# Interface mutations in a minibinder against a YchJ-like protein

The target is the YchJ-like middle NTF2-like domain-containing protein from Alteromonadales.

Target sequence: MNKIEGKNKCPCGSELSFEQCCQPFISGSKLAQNAEQLMRSRYSAYATQAVDYIYQTQAPATREQNLKQDIQTFAQQSKFVQLTVHEHKILSDQQQQVAFTAIYRVENQFHLLKELSDFVYLQGRWYYQSGLSEFQTLKLGRNDPCPCLSGKKFKKCCGAA

Starting binder sequence: SDEETRRILLDFADNLEKLAKYLRRRGRPILAQILFHIAARARRKARRGRVRAARRAAREFFERFYRYAPRRYRRILRRYIKVAMED

A model of the two together, with the target as the first chain:
């Protein structure tokens, strides 16, 4: 199932349901009030393929050519399985940072993204501006616990192909 | 031969990863991640002897992303087109 229903747990790893956590931001009924809310809602938008939300919450100054198409391709290829927020720093009224790690799967390989993301407040809204990121492919043994948290071994779950 | 093709595709994966690292430094982190995934898949399949699967990963790059690469990297990666697009 590629779709997340509102009563299901939010993809961002809060202990709230999707409809009580990120869905109101993605739907536009609420605005993110800080960088952590925005970062979590953007992660959930990747997990639910809400491409327009991800694009519209990118700061205009950092929108590169073909960004929306690239967002769509990455979201379509990836299954996001785990988000850990390490730190949320308030630098000023207009600037905040979030440090996080995301684990996601592309086909039967798991990848880890670690990022320190910069967020800016412009004209009443928070935007993702940019991030300093590192990524790698996780080296998983066949008998390791699957990172998707199914409780199964990797070879019997996401590593089955 | 399959062994020669495997070696070529491992070399492809190494050079595609260089492009991905370049794109990350140039503010294209999402495209960089996409290309990193393709490189990782090509490398893994080639190391496992899955030459047809490694070729399909390379083909995806040339069909969908090669035209967006900077000229310098298109020139470097051009040498792999024949192997990637082979039946």
């Amino acid at each position: 199932m590629n779709k997340i229903e509102g009563k299901n747990k939010c993809p961002c790893g809060s202990e709230l349901s999707f409809e009580q956590c990120c869905q109101p931001f993605i739907s536009g009924s609420k605005l993110a009030q800080n960088a952590e809310q925005l970062m979590r809602s953007r992660y959930s938008a990747y997990a639910t393929q809400a491409v327009d939300y991800i694009y519209q919450t990118q700061a205009p100054a950092t929108r590169e050519q073909n960004l929306k198409q690239d967002i769509q391709t990455f979201a379509q290829q990836s299954k996001f399985v785990q988000l850990t927020v390490h730190e949320h720093k308030i630098l000023s009224d207009q600037q905040q940072q979030v440090a996080f790690t995301a684990i996601y799967r592309v086909e039967n390989q798991f990848h880890l993204l670690k990022e320190l993301s910069d967020f800016v407040y412009l004209q009443g809204r928070w935007y993702y501006q940019s991030g300093l990121s590192e990524f790698q492919t996780l080296k998983l043994g066949r008998n390791d616990p699957c990172p998707c948290l199914s409780g199964k071994k990797f070879k019997k779950c996401c590593g089955a192909a | 031969s399959d062994e020669e093709t495997r070696r070529i595709l491992l070399d492809f994966a190494d050079n595609l990863e260089k492009l991905a690292k370049y794109l990350r430094r140039r503010g294209r982190p999402i495209l960089a991640q996409i290309l990193f995934h393709i490189a990782a898949r090509a490398r893994r399949k080639a190391r496992r002897g899955r030459v047809r699967a490694a070729r399909r990963a390379a083909r995806e790059f040339f069909e969908r992303f090669y035209r967006y690469a900077p000229r310098r990297y298109r020139r470097i990666l051009r040498r792999y087109i024949k192997v990637a697009m082979e039946d």

All structures and effects described here are predicted, and none rests on a binding measurement.

## The second helix and the loop before it

The starting design is the first template, the best design so far against which a trial is judged. With tyrosine in place of His37, the binder underperforms it in silico by a wide margin. His37, on the binder's second helix, lies against the target's Phe74, Tyr104, Val106 and His111 and hydrogen-bonds to Tyr104. The variant cannot be placed reliably on the target, so a poor fit of the longer phenol side chain is only an inference.

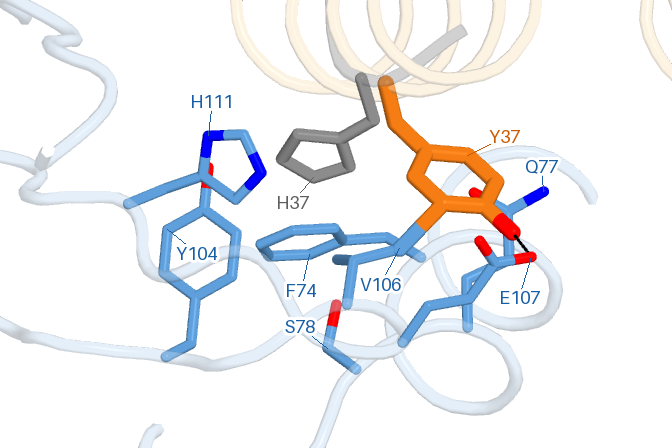
Tyrosine (orange) in place of His37 (gray), with target residues in blue, including Phe74, Tyr104, Val106 and His111. Each close-up shows one of several predicted models, with close polar atoms joined by dashes; a bond that most other predictions lack is treated as absent in the text.

Glutamate in place of Arg28 also has a strongly negative predicted effect. This binder loop arginine rests against the target's Glu64, hydrogen-bonds to the backbone of Gln65 and forms a salt bridge with Asp70. No dependable complex emerges for the variant, plausibly because the two target carboxylates repel the added one.

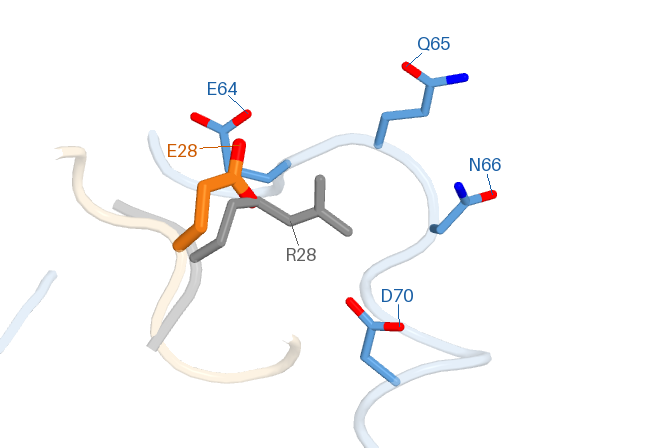
Glutamate in place of Arg28, overlaid on the template's pose, near target Glu64, Gln65 and Asp70.

With isoleucine in place of Ala32, the design is expected to be a weaker binder. The alanine only grazes the target's Phe135. A bulkier, β-branched side chain may crowd that spot or suit the helix less well, although the variant's placement is too uncertain to tell.

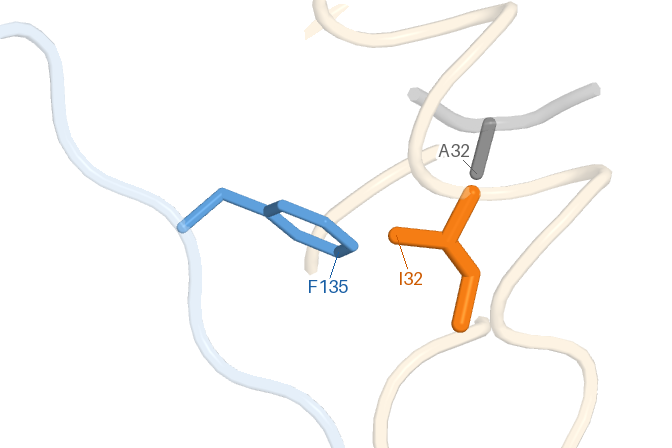
Isoleucine in place of Ala32, beside target Phe135.

Histidine in place of Gln33 underperforms in silico. The glutamine contacts the target's Phe74 and Phe135 and hydrogen-bonds to Tyr104. The variant yields no trustworthy binding geometry; perhaps the imidazole cannot make that bond as the flexible amide does.

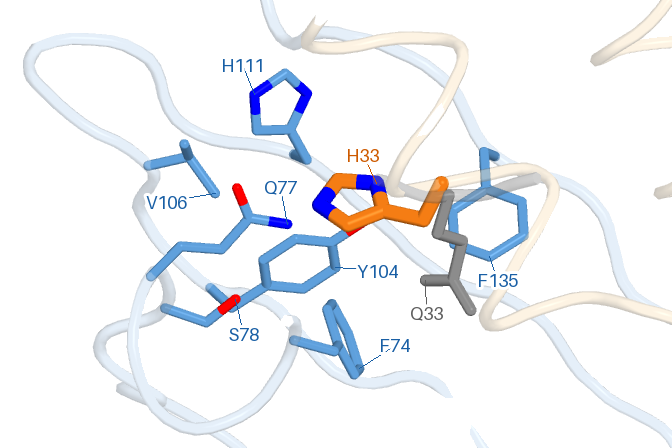
Histidine in place of Gln33, with target Phe74, Tyr104 and Phe135.

## The second and third helices

Glutamine in place of Glu60 has an essentially neutral predicted effect. On the binder's third helix, the glutamate makes no lasting target contact, and the glutamine merely brushes the target's Gln77. Binder His37 loses contact with target Phe74 at no evident cost. The charge at this peripheral position seems to matter little.

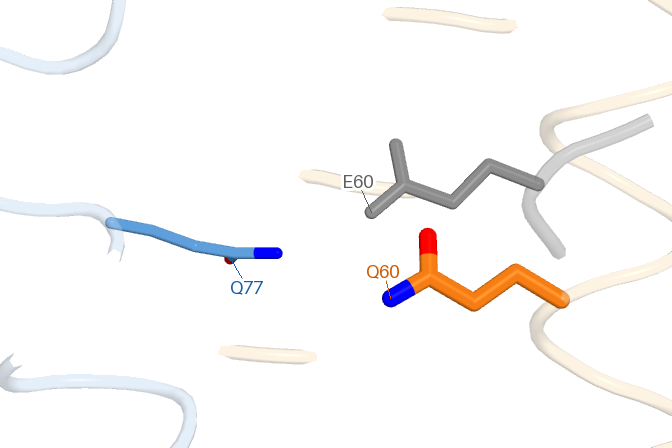
Glutamine in place of Glu60, near target Gln77.

With tryptophan in place of His37, the design performs about like the template in silico. The indole keeps the contacts with target Phe74, Tyr104 and Val106 and adds Gln77, but gives up His111 and the hydrogen bond to Tyr104. Binder Arg24 and Phe36 also part from target Phe135. The broader ring may offset these losses, and its tolerance suggests that size alone does not explain the tyrosine result.

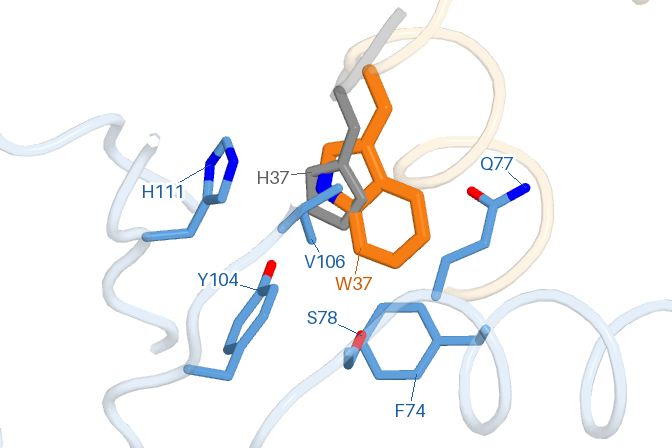
Tryptophan in place of His37, with target Phe74, Gln77, Tyr104 and Val106.

The next trial combines tyrosine in place of Leu31 with tryptophan in place of Gln33, and predicted binding is little changed. Leu31 lightly touches the target's Asp70, whereas the tyrosine finds no steady partner. The tryptophan preserves the glutamine's contacts, including the hydrogen bond to target Tyr104, and extends to Phe80 and Leu113. Binder Pro29 gains target Tyr128, while binder Ile30 and Ile34 lose target Phe74. Gains and losses may cancel, but the two mutations cannot be judged separately.

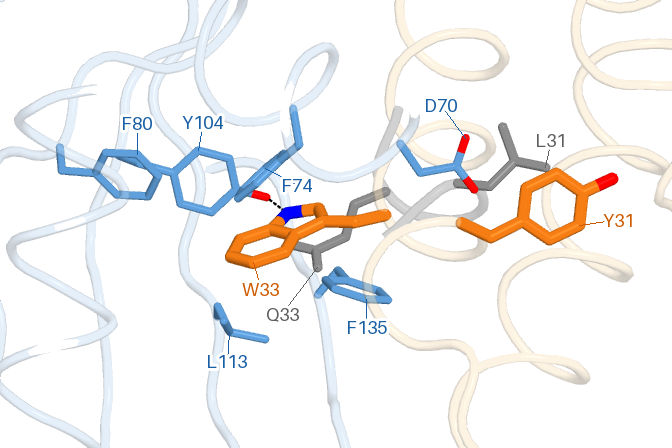
Tyrosine in place of Leu31 and tryptophan in place of Gln33, with target Asp70, Phe74, Phe80 and Tyr104.

Tyrosine in place of Ile30 likewise makes little difference in silico. The isoleucine sits against Asp70, Ile71 and Phe74 on a target helix. The tyrosine keeps Phe74 but trades the others for the target's Leu113 and Phe135 and a hydrogen bond to Glu115, while binder His37 loses target Phe74. The exchange appears to be even, and the starting design remains the template.

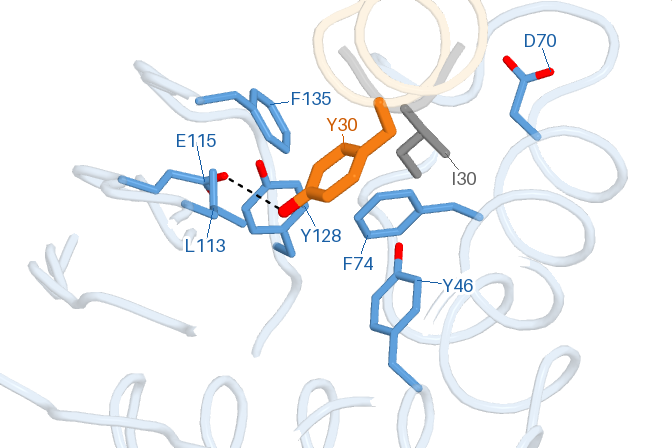
Tyrosine in place of Ile30, with target Phe74, Leu113, Glu115 and Phe135.

## Around the target's Asp70

With arginine in place of Tyr68, the design is expected to be a much stronger binder. From the binder's third helix, the tyrosine only just reaches the target's Asn66. The arginine lies against that residue and forms a salt bridge with target Asp70, so a long, positively charged side chain probably suits this acidic patch better. The variant becomes the template. In it, binder Arg28 makes its salt bridge with target Glu64, and binder His37 also hydrogen-bonds to target Gln77.

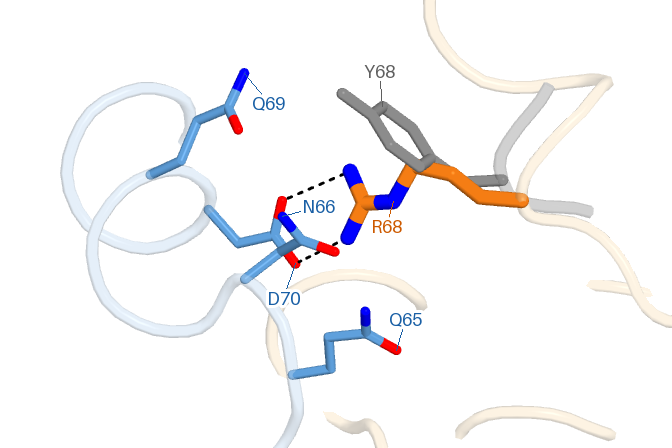
Arginine in place of Tyr68, near target Asn66 and Asp70.

Phenylalanine in place of Ile30 greatly underperforms this template in silico. Here the isoleucine's steady partner is the target's Asp70, to which the ring adds Tyr46, Leu67 and Ile71, while binder His37 no longer rests against target Gln77. More contact is thus no guarantee of improvement. Lacking the hydroxyl with which tyrosine reaches target Glu115, the ring may wedge against the target helix instead, although the two trials use different templates.

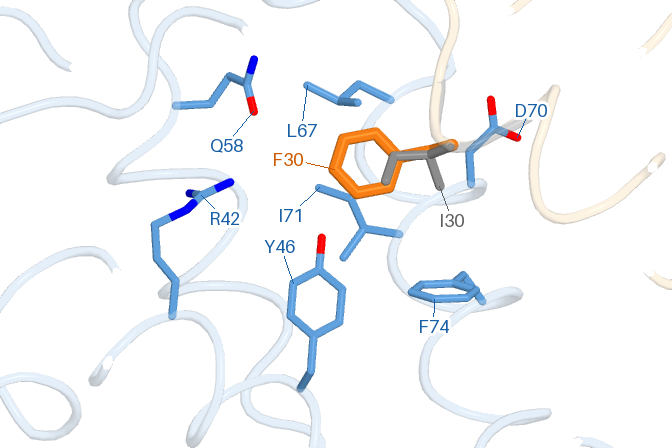
Phenylalanine in place of Ile30, with target Tyr46, Leu67, Asp70 and Ile71.

For leucine in place of Arg28 together with glutamate in place of Ile34, the predicted effect is strongly negative. The first mutation removes the salt bridge to target Glu64. The second puts a carboxylate where isoleucine covers the target's Asp70, Thr73 and Phe74. Either could be harmful, and the variant has no reliably modelled position from which to judge.

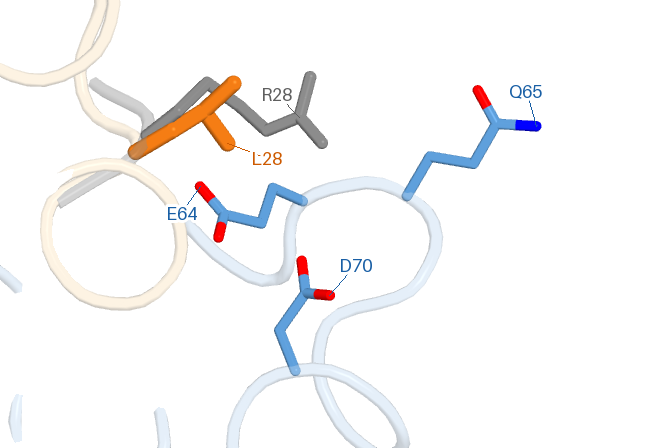
Leucine in place of Arg28, overlaid on the template's pose, near target Glu64, Gln65 and Asp70.

Arginine in place of Leu31 is expected to give a weaker binder. The leucine only skims the target's Glu64 and Asp70, whereas the arginine forms a salt bridge with Asp70. That looks favorable, but binder Phe36 and His37 lose their packing against target His111 and Gln77, respectively. Since binder Arg68 already engages the same aspartate, a second arginine may compete with it and unsettle the helix.

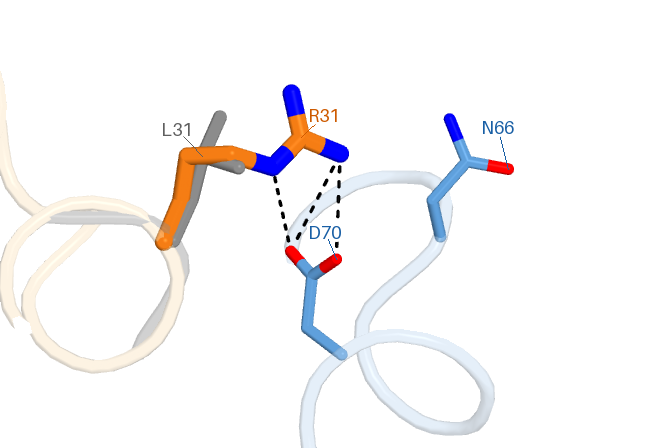
Arginine in place of Leu31, near target Asn66 and Asp70.

With glutamine in place of Ile34, the design underperforms markedly in silico. The isoleucine offers a nonpolar surface to the target's Asp70, Thr73 and Phe74, and the variant settles into no credible complex. A polar amide is probably a poor cover for the threonine methyl and the aromatic ring, a reading that also fits the earlier glutamate.

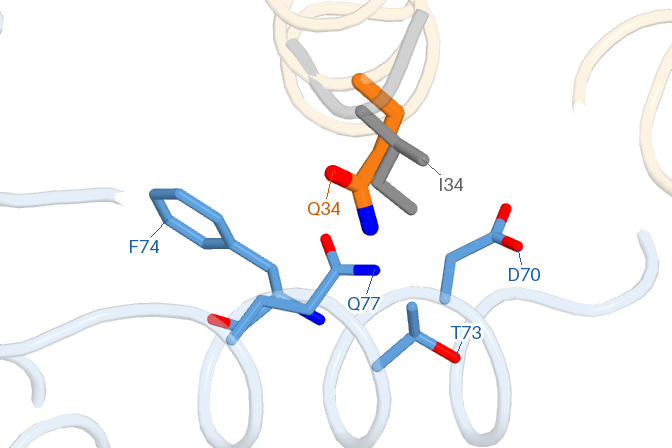
Glutamine in place of Ile34, with target Asp70, Thr73 and Phe74.

## Toward the target's Glu107 and Gln109

Valine in place of Gln33, combined with tyrosine in place of His37, has a large negative predicted effect. The valine touches target Phe74 and Tyr104 but loses Phe135. The tyrosine leaves the target's Phe74, Tyr104 and His111 and hydrogen-bonds to Glu107, whose salt bridge passes from binder Arg41 to Arg44. Neither mutated position now hydrogen-bonds to target Tyr104, which may contribute. Because the tyrosine alone is already very unfavorable in the starting design, the valine's share is unknown.

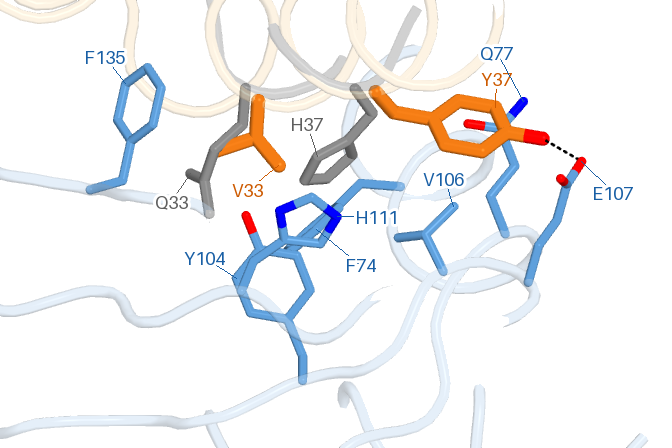
Valine in place of Gln33 and tyrosine in place of His37, with target Phe74, Tyr104 and Glu107.

Asparagine in place of Ala40 leaves the design about level with the template in silico. The alanine makes glancing contact with the target's Gln109, His111 and Thr137, and the asparagine hydrogen-bonds to Gln109. Binder Arg24 gains a hydrogen bond to target Ser133, and binder Arg44 a salt bridge to target Glu107. Lost packing may cancel these gains, as binder Phe36 leaves target His111 and Gln136, and binder His37 leaves target Phe74.

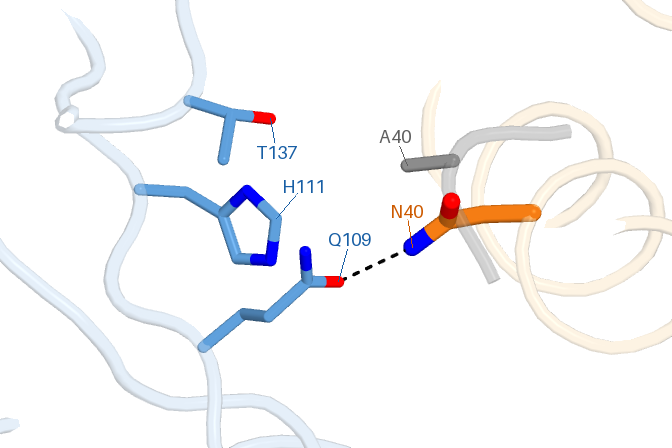
Asparagine in place of Ala40, near target Gln109, His111 and Thr137.

Glutamate in place of Arg44 outperforms the template in silico. Both side chains lie against the target's Gln109, but the backbone of binder Ala40 now hydrogen-bonds to that residue too. The shorter, acidic side chain may let this arginine-rich stretch of helix sit more snugly. The mutation joins Arg68 in the template.

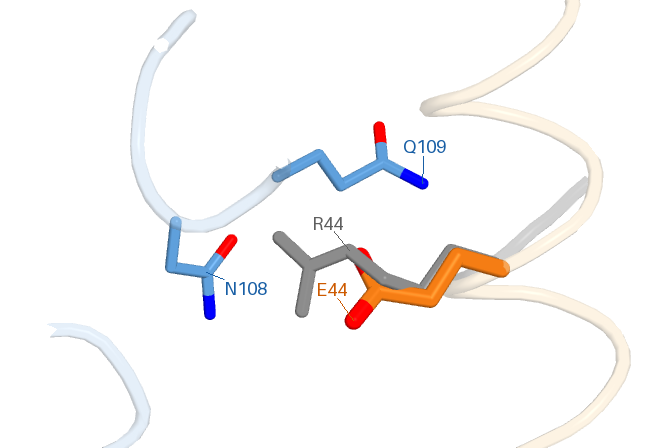
Glutamate in place of Arg44, near target Asn108 and Gln109.

## The amino-terminal turns of the second helix

With methionine in place of Ile30, the design is expected to be a much weaker binder. Beyond the isoleucine's contact with target Asp70, methionine reaches Tyr46, Ile71 and Phe74, and the binder shifts. Its Arg28, Ile34 and Phe36 lose their packing against target Glu64, Asp70 and Gln136, respectively. Binder His37 gains a hydrogen bond to target Gln109, but binder Glu60 approaches the like-charged target Glu107. Methionine and phenylalanine both contact target Tyr46, unlike the tolerated tyrosine, suggesting that bulk in that direction disturbs the interface.

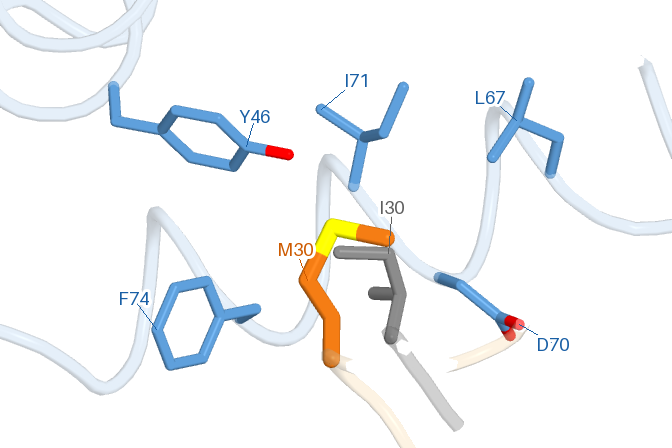
Methionine in place of Ile30, with target Tyr46, Asp70, Ile71 and Phe74.

For lysine in place of Pro29 together with leucine in place of Ile34, the predicted effect is positive. The proline scarcely meets the target's Glu64, whereas the lysine lies along target Phe135, forms a salt bridge with Glu115 and hydrogen-bonds to Tyr128. The leucine keeps the contacts with target Asp70, Thr73 and Phe74. Binder Ile30 gains target Ile71, and binder Ala32 closes against target Phe135. The lysine's contacts are the more conspicuous change, but neither mutation is tested alone, and both are carried forward.

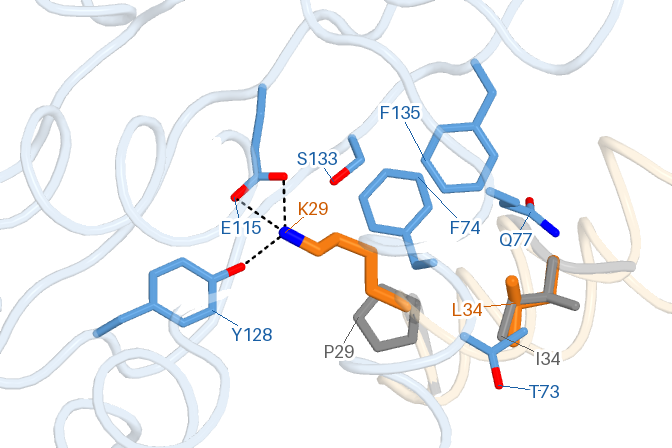
Lysine in place of Pro29 and leucine in place of Ile34, with target Thr73, Phe74, Glu115, Tyr128 and Phe135.

## The interface as a whole

The best design carries Lys29, Leu34, Glu44 and Arg68. It far outperforms the starting design in silico, and its interface is predicted with confidence.

Final binder sequence: SDEETRRILLDFADNLEKLAKYLRRRGRKILAQLLFHIAARAREKARRGRVRAARRAAREFFERFYRRAPRRYRRILRRYIKVAMED

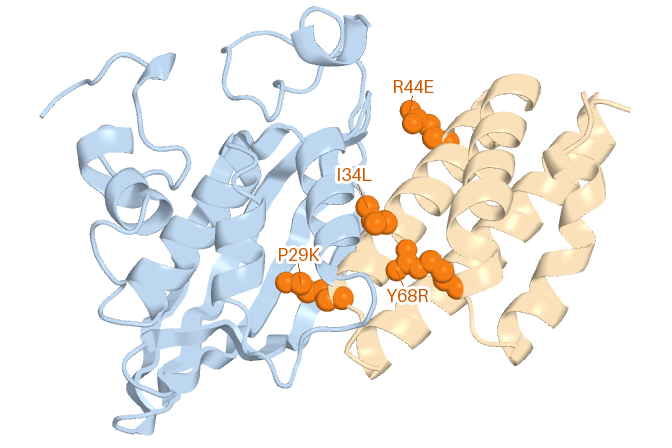
The final complex, with the target pale blue, the binder pale orange and side chains that differ from the start as orange spheres.

The predictions favor a binder helix laid across the target's Phe74, Tyr104 and Phe135. On the binder, this means isoleucine at 30, leucine or isoleucine at 34, a small residue at 32, glutamine at 33 and a hydrogen-bonding histidine at 37, supported by the unvaried Phe36. Tyrosine at 30 and tryptophan at 37 are tolerated without gain, as is tryptophan at 33 within a pair of mutations.

Around this core, the predictions favor a positive partner for each nearby target acid: binder Arg28 for Glu64, Arg68 for Asp70, Lys29 for Glu115 and the unvaried Arg41 for Glu107. Positive charge does not help everywhere, since glutamate is preferred at binder position 44 and arginine is unfavorable at 31. The predictions also argue against glutamate at 28, phenylalanine or methionine at 30, isoleucine at 32, histidine at 33, polar side chains at 34 and tyrosine at 37.